# Side-chain swaps in an antibody Fv against an Immunity protein 35 domain

The site on this Immunity protein 35 domain-containing protein from Stappiaceae mixes aromatic and aliphatic side chains with polar groups and exposed loop backbone. A binder must cover the greasy parts without burying polar atoms unpaired. All structures and outcomes here reflect a prediction model's view of the interface, not laboratory measurement.

Target: MVLISTDEARSIAQQQIDRWNLEHRLQAERLDINWIEISLYQAPIAEGSYGWVFAYQSVDYLKSGHFSDMLAGNAPLLVERTSGKLITLGTAYSVETYIENLEKRGDPYSFDDSAS

Starting Fv: VH: EVQLQESGPSLVKPSQTLSLTCSVTGDLISYFLWSWIRKFPGNKLEYMGYIDFDGDTYYHPSLKSRISITRDTSKNQYYLQLNSVTTEDTATYYCARGSHGYWGQGTSVTVSS VL: DIVLTQSPATLSVTPGDSVSLSCRASQSIGNDLHWYQQKSHESPRLLIKYASTRMSGIPSRFSGSGSGTDFTLSINSVETEDFGMYFCQQDKVLPVTFGGGTKLEIK

Co-folded model of the target and the binder:
């Protein structure tokens, strides 16, 4: 398996952003509602042997810095280094927790709950 | 501006399923966190759970066996389903957008024979 | 679950009085403590986020302080529209929990 570069990882994350922007624009047109364009932060917010984590926000927030433009619930995107697999992280735990699960158990959503 | 409105029955019998709808205007539900919160008689608030940007859910552990939160992005609506209700589920139910401070008006639900 | 204990349960004051409402967490929650107001026949309204950050449109007579386990909402010179219920809420540790509330009422 060929390791991917940071640029390739960002491109994979960008394709997901492009899909969401298109889907949201079409939904908004059908519902006659304003849509919110989103964009990746320039740099990944985490990086390691597992891959990269990319955060994203509304374009308006990235330009304005106003809290009122800020999205919530937009968990970051993980791109695996060895496969290029894109994984949407969750909101219930920290990014570090999801990465730990991935590294220990092969899946960000696989938790060690042997006590429960 | 963002507006949320709860709708559903005001009276539900014990052991039945409570089903509520939150209709959202002003923003797509494909953005943000969308929550259900209830207020019991006596002014006790309980955060029931949420559905996030990607459609993933979180549920309060005490409710996890009988709660479901879903959405329909084509209708810009999200839903609460609470199975096997008892009189202890009598409350005012609110839909709310994350921690941003937008709440619906609330809908009063009584669970009674 | 993190228990938030609000005191007093009821606070009777005359308009113009300054008051402090207490919220105590059963374990440290950093500054992840938020304050809501709920007036009669209204939905909850977010006043203060992250212990001390006043939301846009909230009058400056409202302020929040504290960190860790002890938090205070202060209202300087209470106005007649301030009467109602006040709740604290934490989201540091799931499940999200609320305090039992303080009723602010006219003396």
């Amino acid at each position: 398996m060929v390791l991917i570069s940071t640029d390739e990882a960002r491109s994979i994350a960008q394709q997901q952003i492009d899909r969401w922007n298109l889907e949201h624009r079409l939904q908004a047109e059908r519902l006659d509602i304003n849509w919110i364009e989103i964009s990746l932060y320039q740099a990944p917010i985490a990086e390691g042997s597992y891959g990269w984590v990319f955060a994203y926000q509304s374009v308006d927030y990235l330009k304005s810095g106003h809290f009122s433009d800020m999205l919530a619930g937009n968990a970051p995107l993980l791109v695996e280094r060895t496969s290029g697999k894109l994984i949407t992280l969750g909101t219930a735990y920290s990014v570090e927790t999801y990465i730990e699960n991935l590294e220990k158990r092969g899946d960000p959503y696989s938790f060690d709950d042997s006590a429960s | 501006e963002v507006q949320l409105q709860e709708s559903g029955p005001s009276l539900v019998k014990p052991s039945q399923t409570l089903s509520l709808t939150c209709s959202v205007t002003g923003d797509l539900i494909s953005y943000f966190l969308w929550s259900w919160i209830r207020k019991f008689p006596g002014n006790k608030l309980e955060y029931m759970g949420y559905i996030d940007f990607d459609g993933d859910t979180y549920y309060h552990p005490s409710l996890k066996s009988r709660i479901s939160i879903t959405r329909d992005t084509s209708k810009n609506q999200y839903y609460l389903q609470l199975n096997s209700v008892t009189t202890e589920d009598t409350a005012t139910y609110y839909c709310a957008r994350g921690s941003h401070g937008y709440w619906g008006q609330g809908t009063s639900v009584t669970v009674s024979s | 679950d993190i228990v938030l204990t609000q005191s007093p349960a009821t606070l009777s004051v005359t308009p113009g009085d300054s008051v402090s409402l207490s919220c105590r967490a059963s374990q440290s929650i950093g500054n992840d403590l938020h304050w809501y107001q709920q007036k009669s026949h209204e939905s909850p309204r977010l006043l203060i986020k992250y212990a001390s950050t006043r939301m846009s449109g909230i009058p400056s007579r409202f302020s929040g302080s504290g960190s860790g386990t002890d938090f205070t909402l202060s209202i300087n010179s209470v106005e007649t529209e301030d009467f109602g219920m006040y709740f604290c809420q934490q989201d540091k540790v799931l499940p999200v929990t609320f305090g039992g509330g303080t009723k602010l009422e006219i003396k």

Numbering is sequential along each chain. Binder residues are marked VH or VL, and unmarked residues belong to the target. Each candidate is built on the baseline, the best design so far.

## 1. VH D27Y/L28T/L33D/D52T

VH Asp27 grazes Ile33, VH Leu28 lies against helical His24, Gln27 and Ala28, VH Leu33 covers Gly73, and VH Asp52 hydrogen-bonds to Thr91. When these swaps enter the baseline, predicted binding declines sharply. No reliable pose emerges. Making both leucines polar may contribute, but the effects cannot be separated.

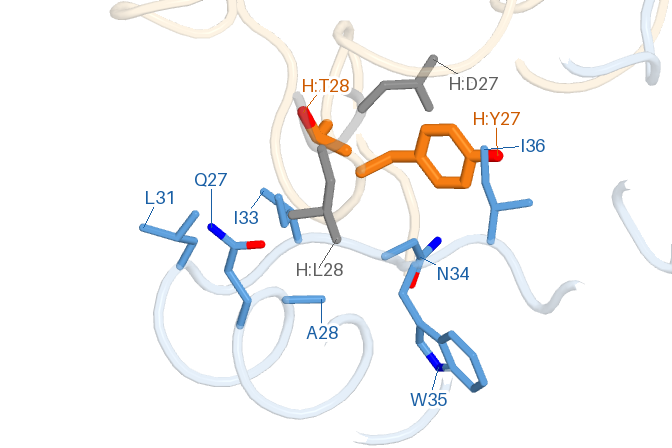
VH L28T and D27Y near target Gln27, Ala28 and Ile33, with old side chains gray, new ones orange and target residues blue. In every panel, a dashed line is a polar contact in that particular model; the description keeps to bonds found in a majority of the models.

## 2. VH G26P/Y31F/F32V/Y50R

VH Gly26 skims Ile33. VH Tyr31 and Phe32 hydrogen-bond to the backbone of Ile36 and Ala72, respectively, and VH Tyr50 to Thr91 and the Ala92 backbone. This set is a large predicted setback, with no dependable placement. Losing tyrosine hydroxyls and aromatic bulk is a plausible cause.

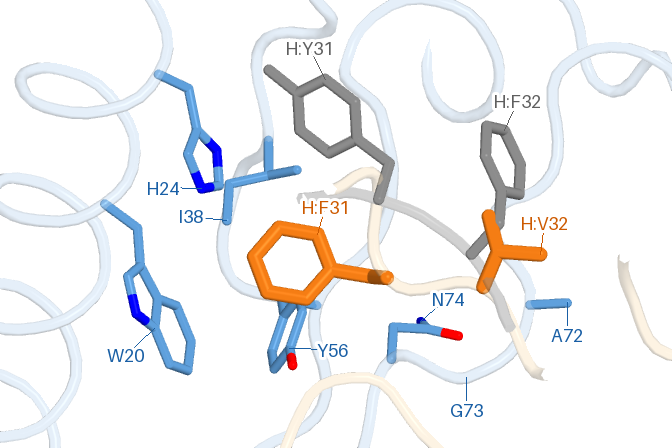
VH Y31F and F32V with target Trp20, His24 and Ala72.

## 3. VH D27R

VH Asp27, in CDR-H1, only brushes Ile33. Modeling suggests that the binder gains affinity upon this swap. VH Arg27 rests against Ile36, while VH Asp54 loses its packing against Thr88. Arginine's long aliphatic stem probably reaches nonpolar surface that aspartate cannot. D27R joins the baseline.

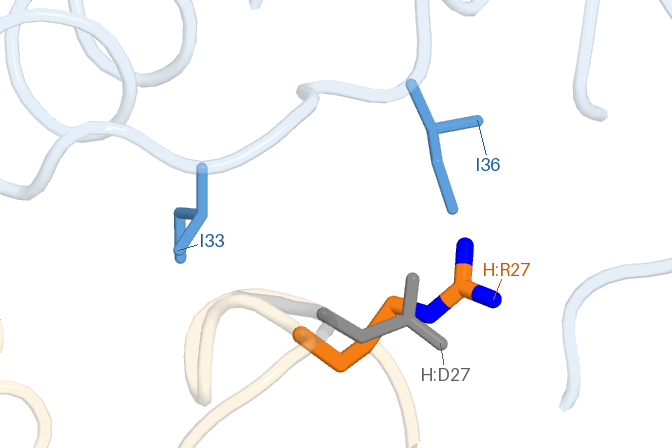
VH D27R with target Ile33 and Ile36.

## 4. VH L28K

VH Leu28 nestles among His24, Gln27, Ala28 and Ile33. Should the binder carry lysine here, its predicted affinity falls steeply. The model cannot place it with confidence. This spot likely needs a branched hydrophobe, and covering lysine's charge would be costly.

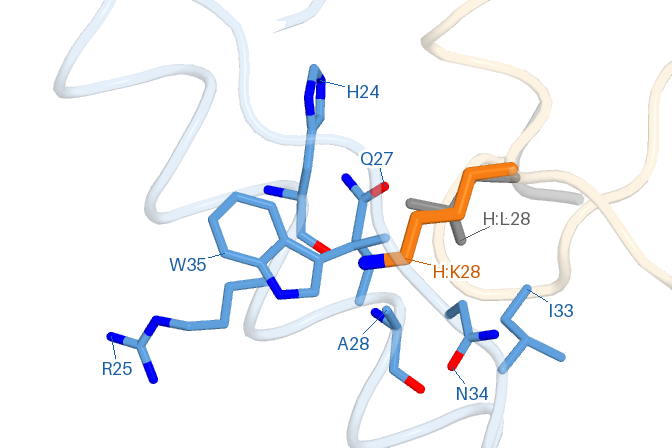
VH L28K superposed on the baseline pose near target His24, Gln27, Ala28 and Ile33.

## 5. VH S30Y/Y31F/F32Y/F53Y

VH Ser30 hydrogen-bonds to Gln27, VH Tyr31 and Phe32 share Leu71, and VH Phe53 contacts Trp20, Tyr56 and the loop around Gly73. Given these swaps, the candidate is expected to fall far short of the baseline. Its pose is unresolved. Crowding or unpaired hydroxyls could explain why apparently mild changes fare so poorly.

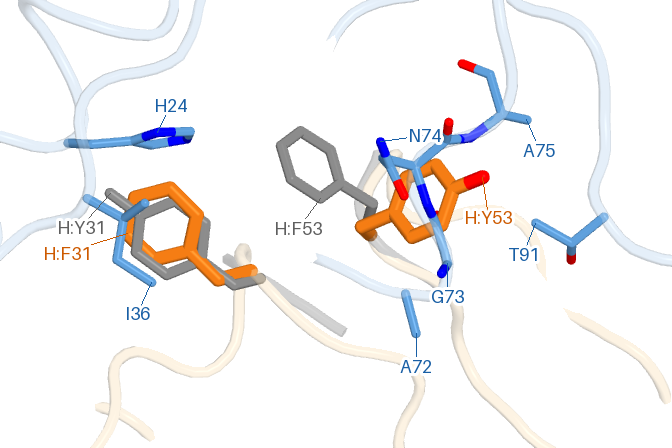
VH F53Y and Y31F superposed on the baseline pose near target His24, Ile36 and Gly73.

## 6. VH H100Q

VH His100, in CDR-H3, makes no persistent target contact. When glutamine replaces it, predicted binding improves. VH Gln100 has no stable partner here either, so the contacts do not explain the gain. H100Q is carried forward.

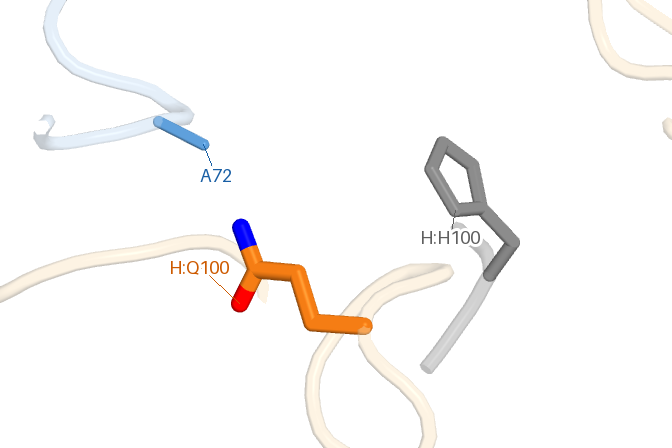
VH H100Q near target Ala72, with the earlier binder superposed on the candidate's pose.

## 7. VH S30Q/F32L/L33H/Y50Q

VH Ser30 touches His24 and Gln27, VH Phe32 covers Ile36, Leu71 and Ala72, VH Leu33 meets Gly73, and VH Tyr50 engages Thr91. Together, the swaps are a major setback for modeled binding. No credible pose results, perhaps because the loops lose aromatic and nonpolar cover.

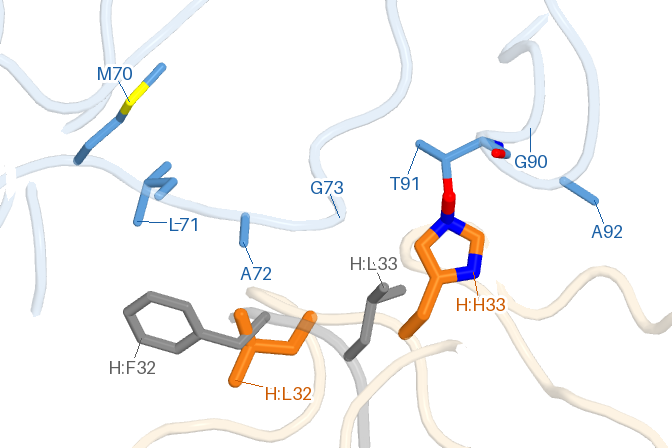
VH F32L and L33H with target Leu71, Ala72, Gly73 and Thr91.

## 8. VH L28S/S30T/Y31N/F53Y

All four original side chains touch His24, with VH Leu28 also reaching Ile33, VH Tyr31 Ile36, and VH Phe53 Trp20. Modeling suggests that the binder loses much of its affinity. Its placement is uncertain. Small polar replacements at VH 28 and 31 probably strip away hydrophobic contact, though neither is isolated.

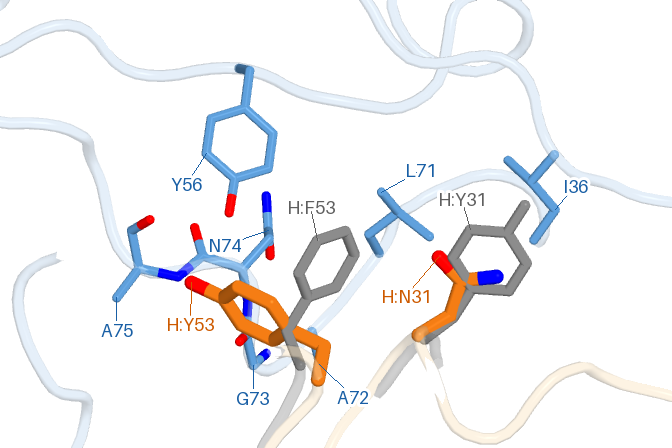
VH F53Y and Y31N superposed on the baseline pose near target Ile36, Tyr56 and Gly73.

## 9. VH D54H

VH Asp54, in CDR-H2, hydrogen-bonds to the strand residue Thr88. Should the binder carry histidine, its predicted affinity holds about steady. VH His54 touches Trp20 and Thr88 and hydrogen-bonds to Tyr56 and the Ala75 backbone. These gains may merely offset the lost bond and the cost of shedding water. The baseline stands.

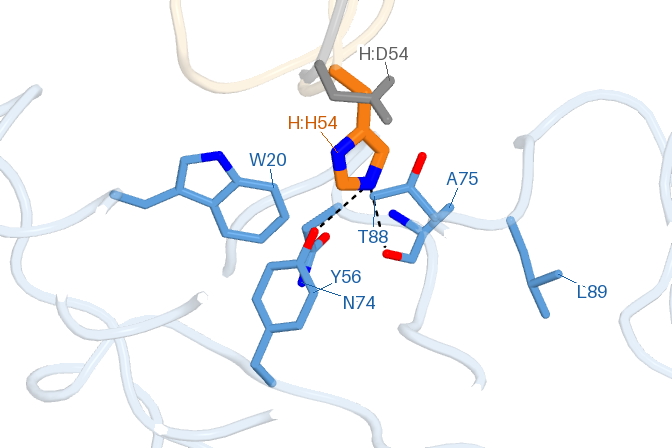
VH D54H with target Trp20, Tyr56, Ala75 and Thr88.

## 10. VH G26D/S30G/F32S/D56E

VH Gly26 grazes Ile33 and VH Asp56 grazes Thr88 and Tyr109, while VH Ser30 bonds to Gln27 and VH Phe32 covers Ile36 and Leu71. Given these swaps, the candidate is expected to trail the baseline badly. No firm pose is found. Removal of the phenyl ring is a reasonable but unconfirmed suspect.

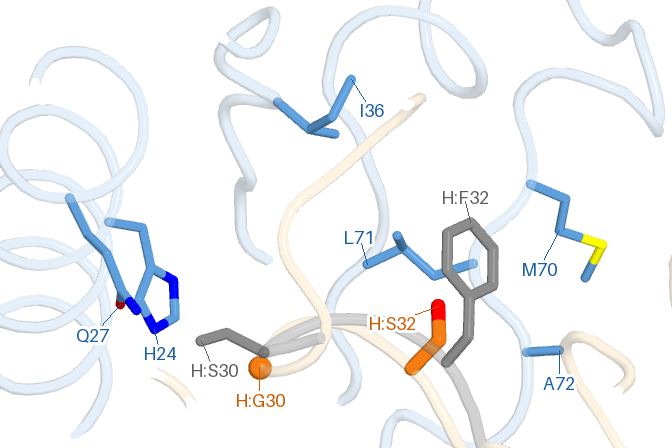
VH F32S and S30G with target Gln27, Ile36 and Leu71.

## 11. VH G26S/S30T/D52T/D56G

VH Ser30 and Asp52 hydrogen-bond to Gln27 and Thr91, respectively, whereas VH Gly26 and Asp56 are peripheral. When this set is introduced, predicted binding drops markedly. The candidate has no settled orientation. Branched threonines or relocated glycine might alter loop shape, but the cause is unclear.

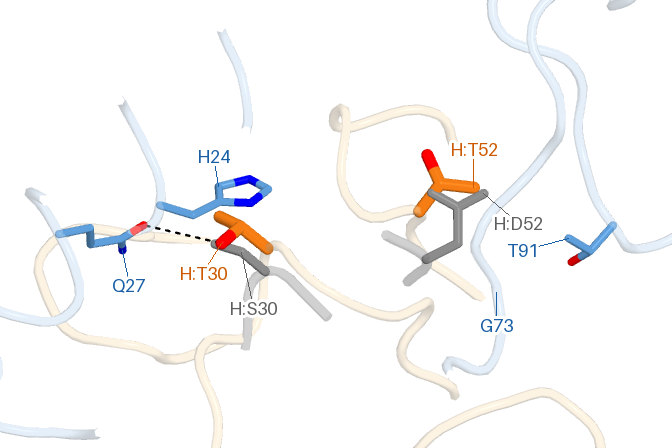
VH S30T and D52T with target His24, Gln27 and Thr91.

## 12. VH G26D/Y31W/D54I/Y58I

VH Gly26 and Tyr58 skim Ile33 and Ala92, respectively. VH Tyr31 contacts His24, Ile36 and Leu71, and VH Asp54 bonds to Thr88. This combination is a predicted improvement for binding.

VH Trp31 gives up the hydrogen bond to the Ile36 backbone but spreads across Trp20, His24, Ile38, Tyr56, Leu71 and Asn74. VH Ile54 lies against Thr88 and VH Ile58 against Ala92, while VH Asp26 stays marginal. VH Phe53 shifts from His24 toward Ala75 and Thr88. The VH Ser30 bond to Gln27 and VH Tyr50 bond to Ala92 disappear, although the VH Thr73 backbone now bonds to Gln27. Broader nonpolar burial likely outweighs the losses, but no single swap can be credited. All four enter the baseline.

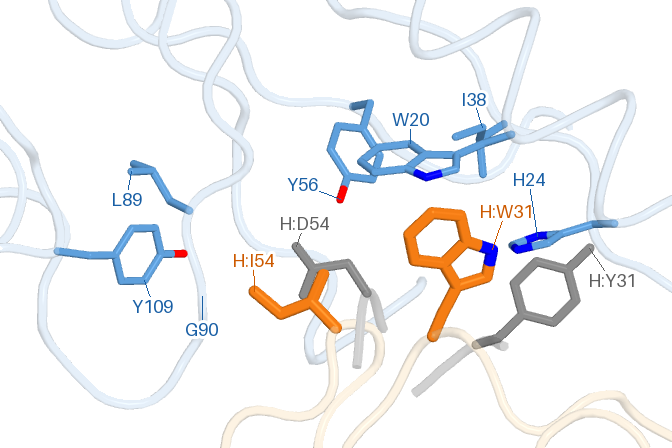
VH Y31W and D54I with target Trp20, His24, Ile38 and Tyr56.

## 13. VH D26E/L28P/L33F/T57S

VH Asp26 is marginal and VH Thr57 has no lasting contact. VH Leu28 spans the helix and Ile33, and VH Leu33 touches Gly73 and Thr91. Modeling suggests a large loss of affinity. VH Phe33 adds Ala72, but VH Pro28 keeps only Ile33, and contacts from VH Trp31 to Asn74 and VL Met55 to Phe67 vanish. Uncovering the helix probably contributes.

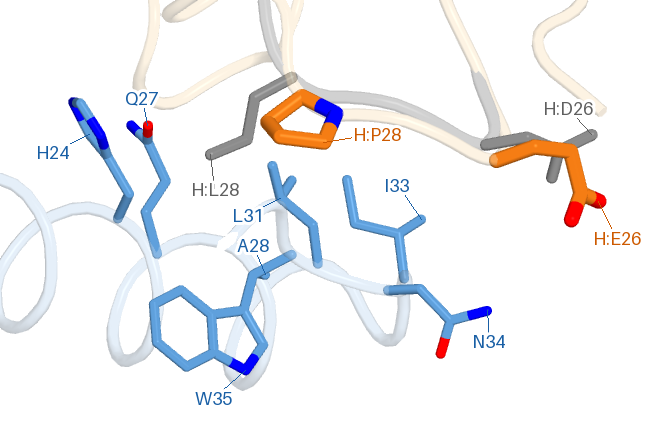
VH L28P and D26E with target His24, Ala28, Ile33 and Asn34.

## 14. VH D52S

VH Asp52 touches and hydrogen-bonds to Thr91. Should the binder carry serine, its predicted affinity stays about level. VH Ser52 scarcely reaches Thr91, but VH Asp56 bonds to that residue's backbone and VH Trp31 to His24. VH Phe53 moves back toward His24. These rearrangements may compensate, and the baseline is unchanged.

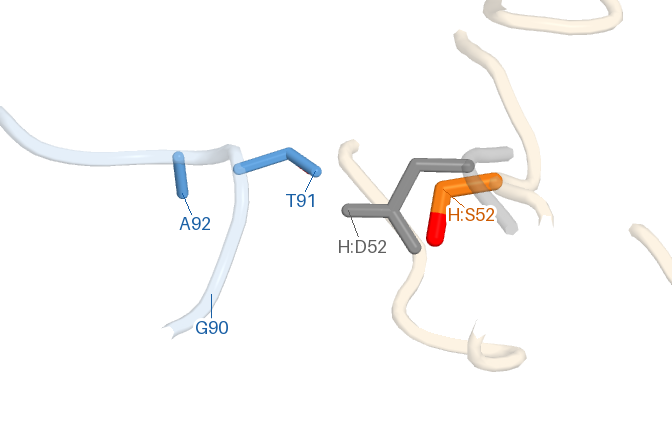
VH D52S with target Gly90, Thr91 and Ala92.

## 15. VH F53V

VH Phe53 sits against Trp20, Asn74, Ala75 and Thr88. Given valine, the candidate is expected to fall short of the baseline. VH Val53 only grazes Gly73, and VH Trp31 loses Asn74 while gaining hydrogen bonds to His24 and Ala72. Valine is apparently too short to replace the ring.

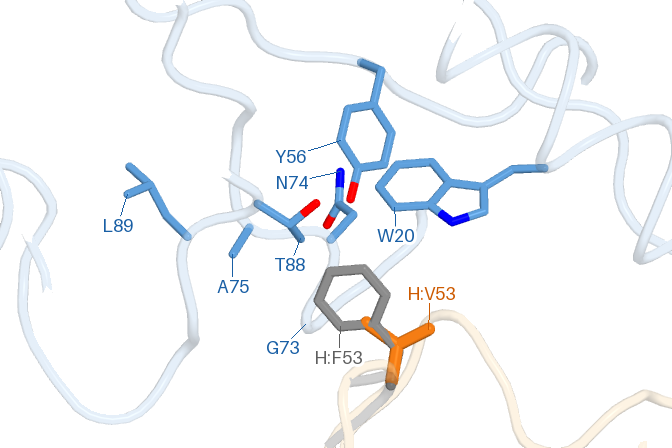
VH F53V with target Trp20, Gly73, Asn74 and Thr88.

## 16. VH D26S/F32L/L33I/F53G

VH Asp26 brushes Ile33 and Asn34, VH Phe32 and Leu33 line the Leu71–Gly73 loop, and VH Phe53 reaches Trp20. When these swaps are introduced, predicted binding declines greatly. VH Leu32 keeps only Ile36, VH Ile33 moves to Ala72, and VH Gly53 makes minimal contact. VH Tyr50 loses its Thr91 bond. New backbone bonds from VH Ser26 and Leu28 to Asn34 seem unable to make up for the missing rings.

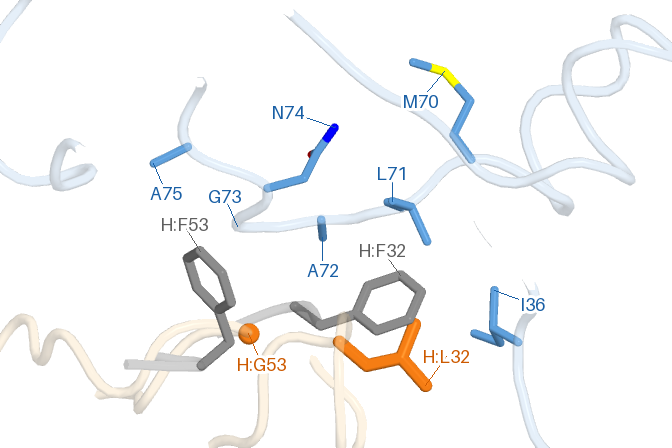
VH F53G and F32L with target Ile36, Leu71, Ala72 and Gly73.

## The best design and what the target wants

Candidate 12, carrying VH G26D/D27R/Y31W/D54I/Y58I/H100Q, is the best overall. Its predicted binding far exceeds that of the start, with moderate confidence in the interface.

Final Fv: VH: EVQLQESGPSLVKPSQTLSLTCSVTDRLISWFLWSWIRKFPGNKLEYMGYIDFIGDTIYHPSLKSRISITRDTSKNQYYLQLNSVTTEDTATYYCARGSQGYWGQGTSVTVSS VL: DIVLTQSPATLSVTPGDSVSLSCRASQSIGNDLHWYQQKSHESPRLLIKYASTRMSGIPSRFSGSGSGTDFTLSINSVETEDFGMYFCQQDKVLPVTFGGGTKLEIK

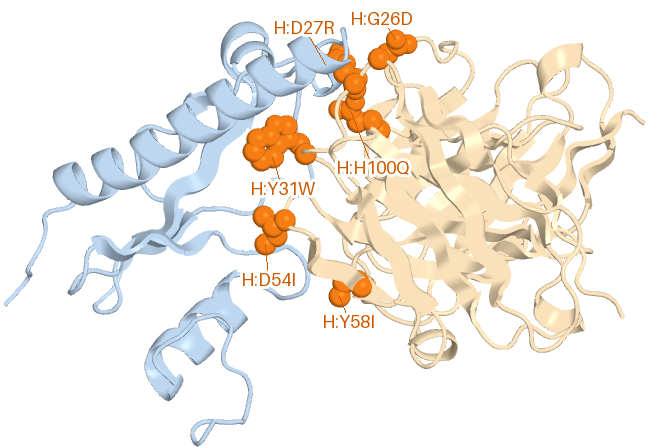
The final complex, with the target pale blue, the binder pale orange and side chains that differ from the start as orange spheres.

The predictions favor an interface carried by CDR-H1 and CDR-H2. Single swaps support a long side chain at VH 27 beside Ile36, leucine at VH 28 against the helix, and phenylalanine at VH 53 beside Trp20. Combined swaps point to large aromatics at VH 31 and 32 around Leu71, tyrosine at VH 50 bonding to Thr91, and aliphatic side chains at VH 33, 54 and 58.

Glutamine is preferred to histidine at VH 100 and bonds to the Met70 backbone in the final model, where VL Lys49, Tyr50 and Met55 surround Phe67. VH 52 tolerates serine, and VH 54 accepts varied chemistry. The predictions argue against placing lysine at VH 28, shrinking the central aromatics, or trading nonpolar cover for extra hydrogen bonds.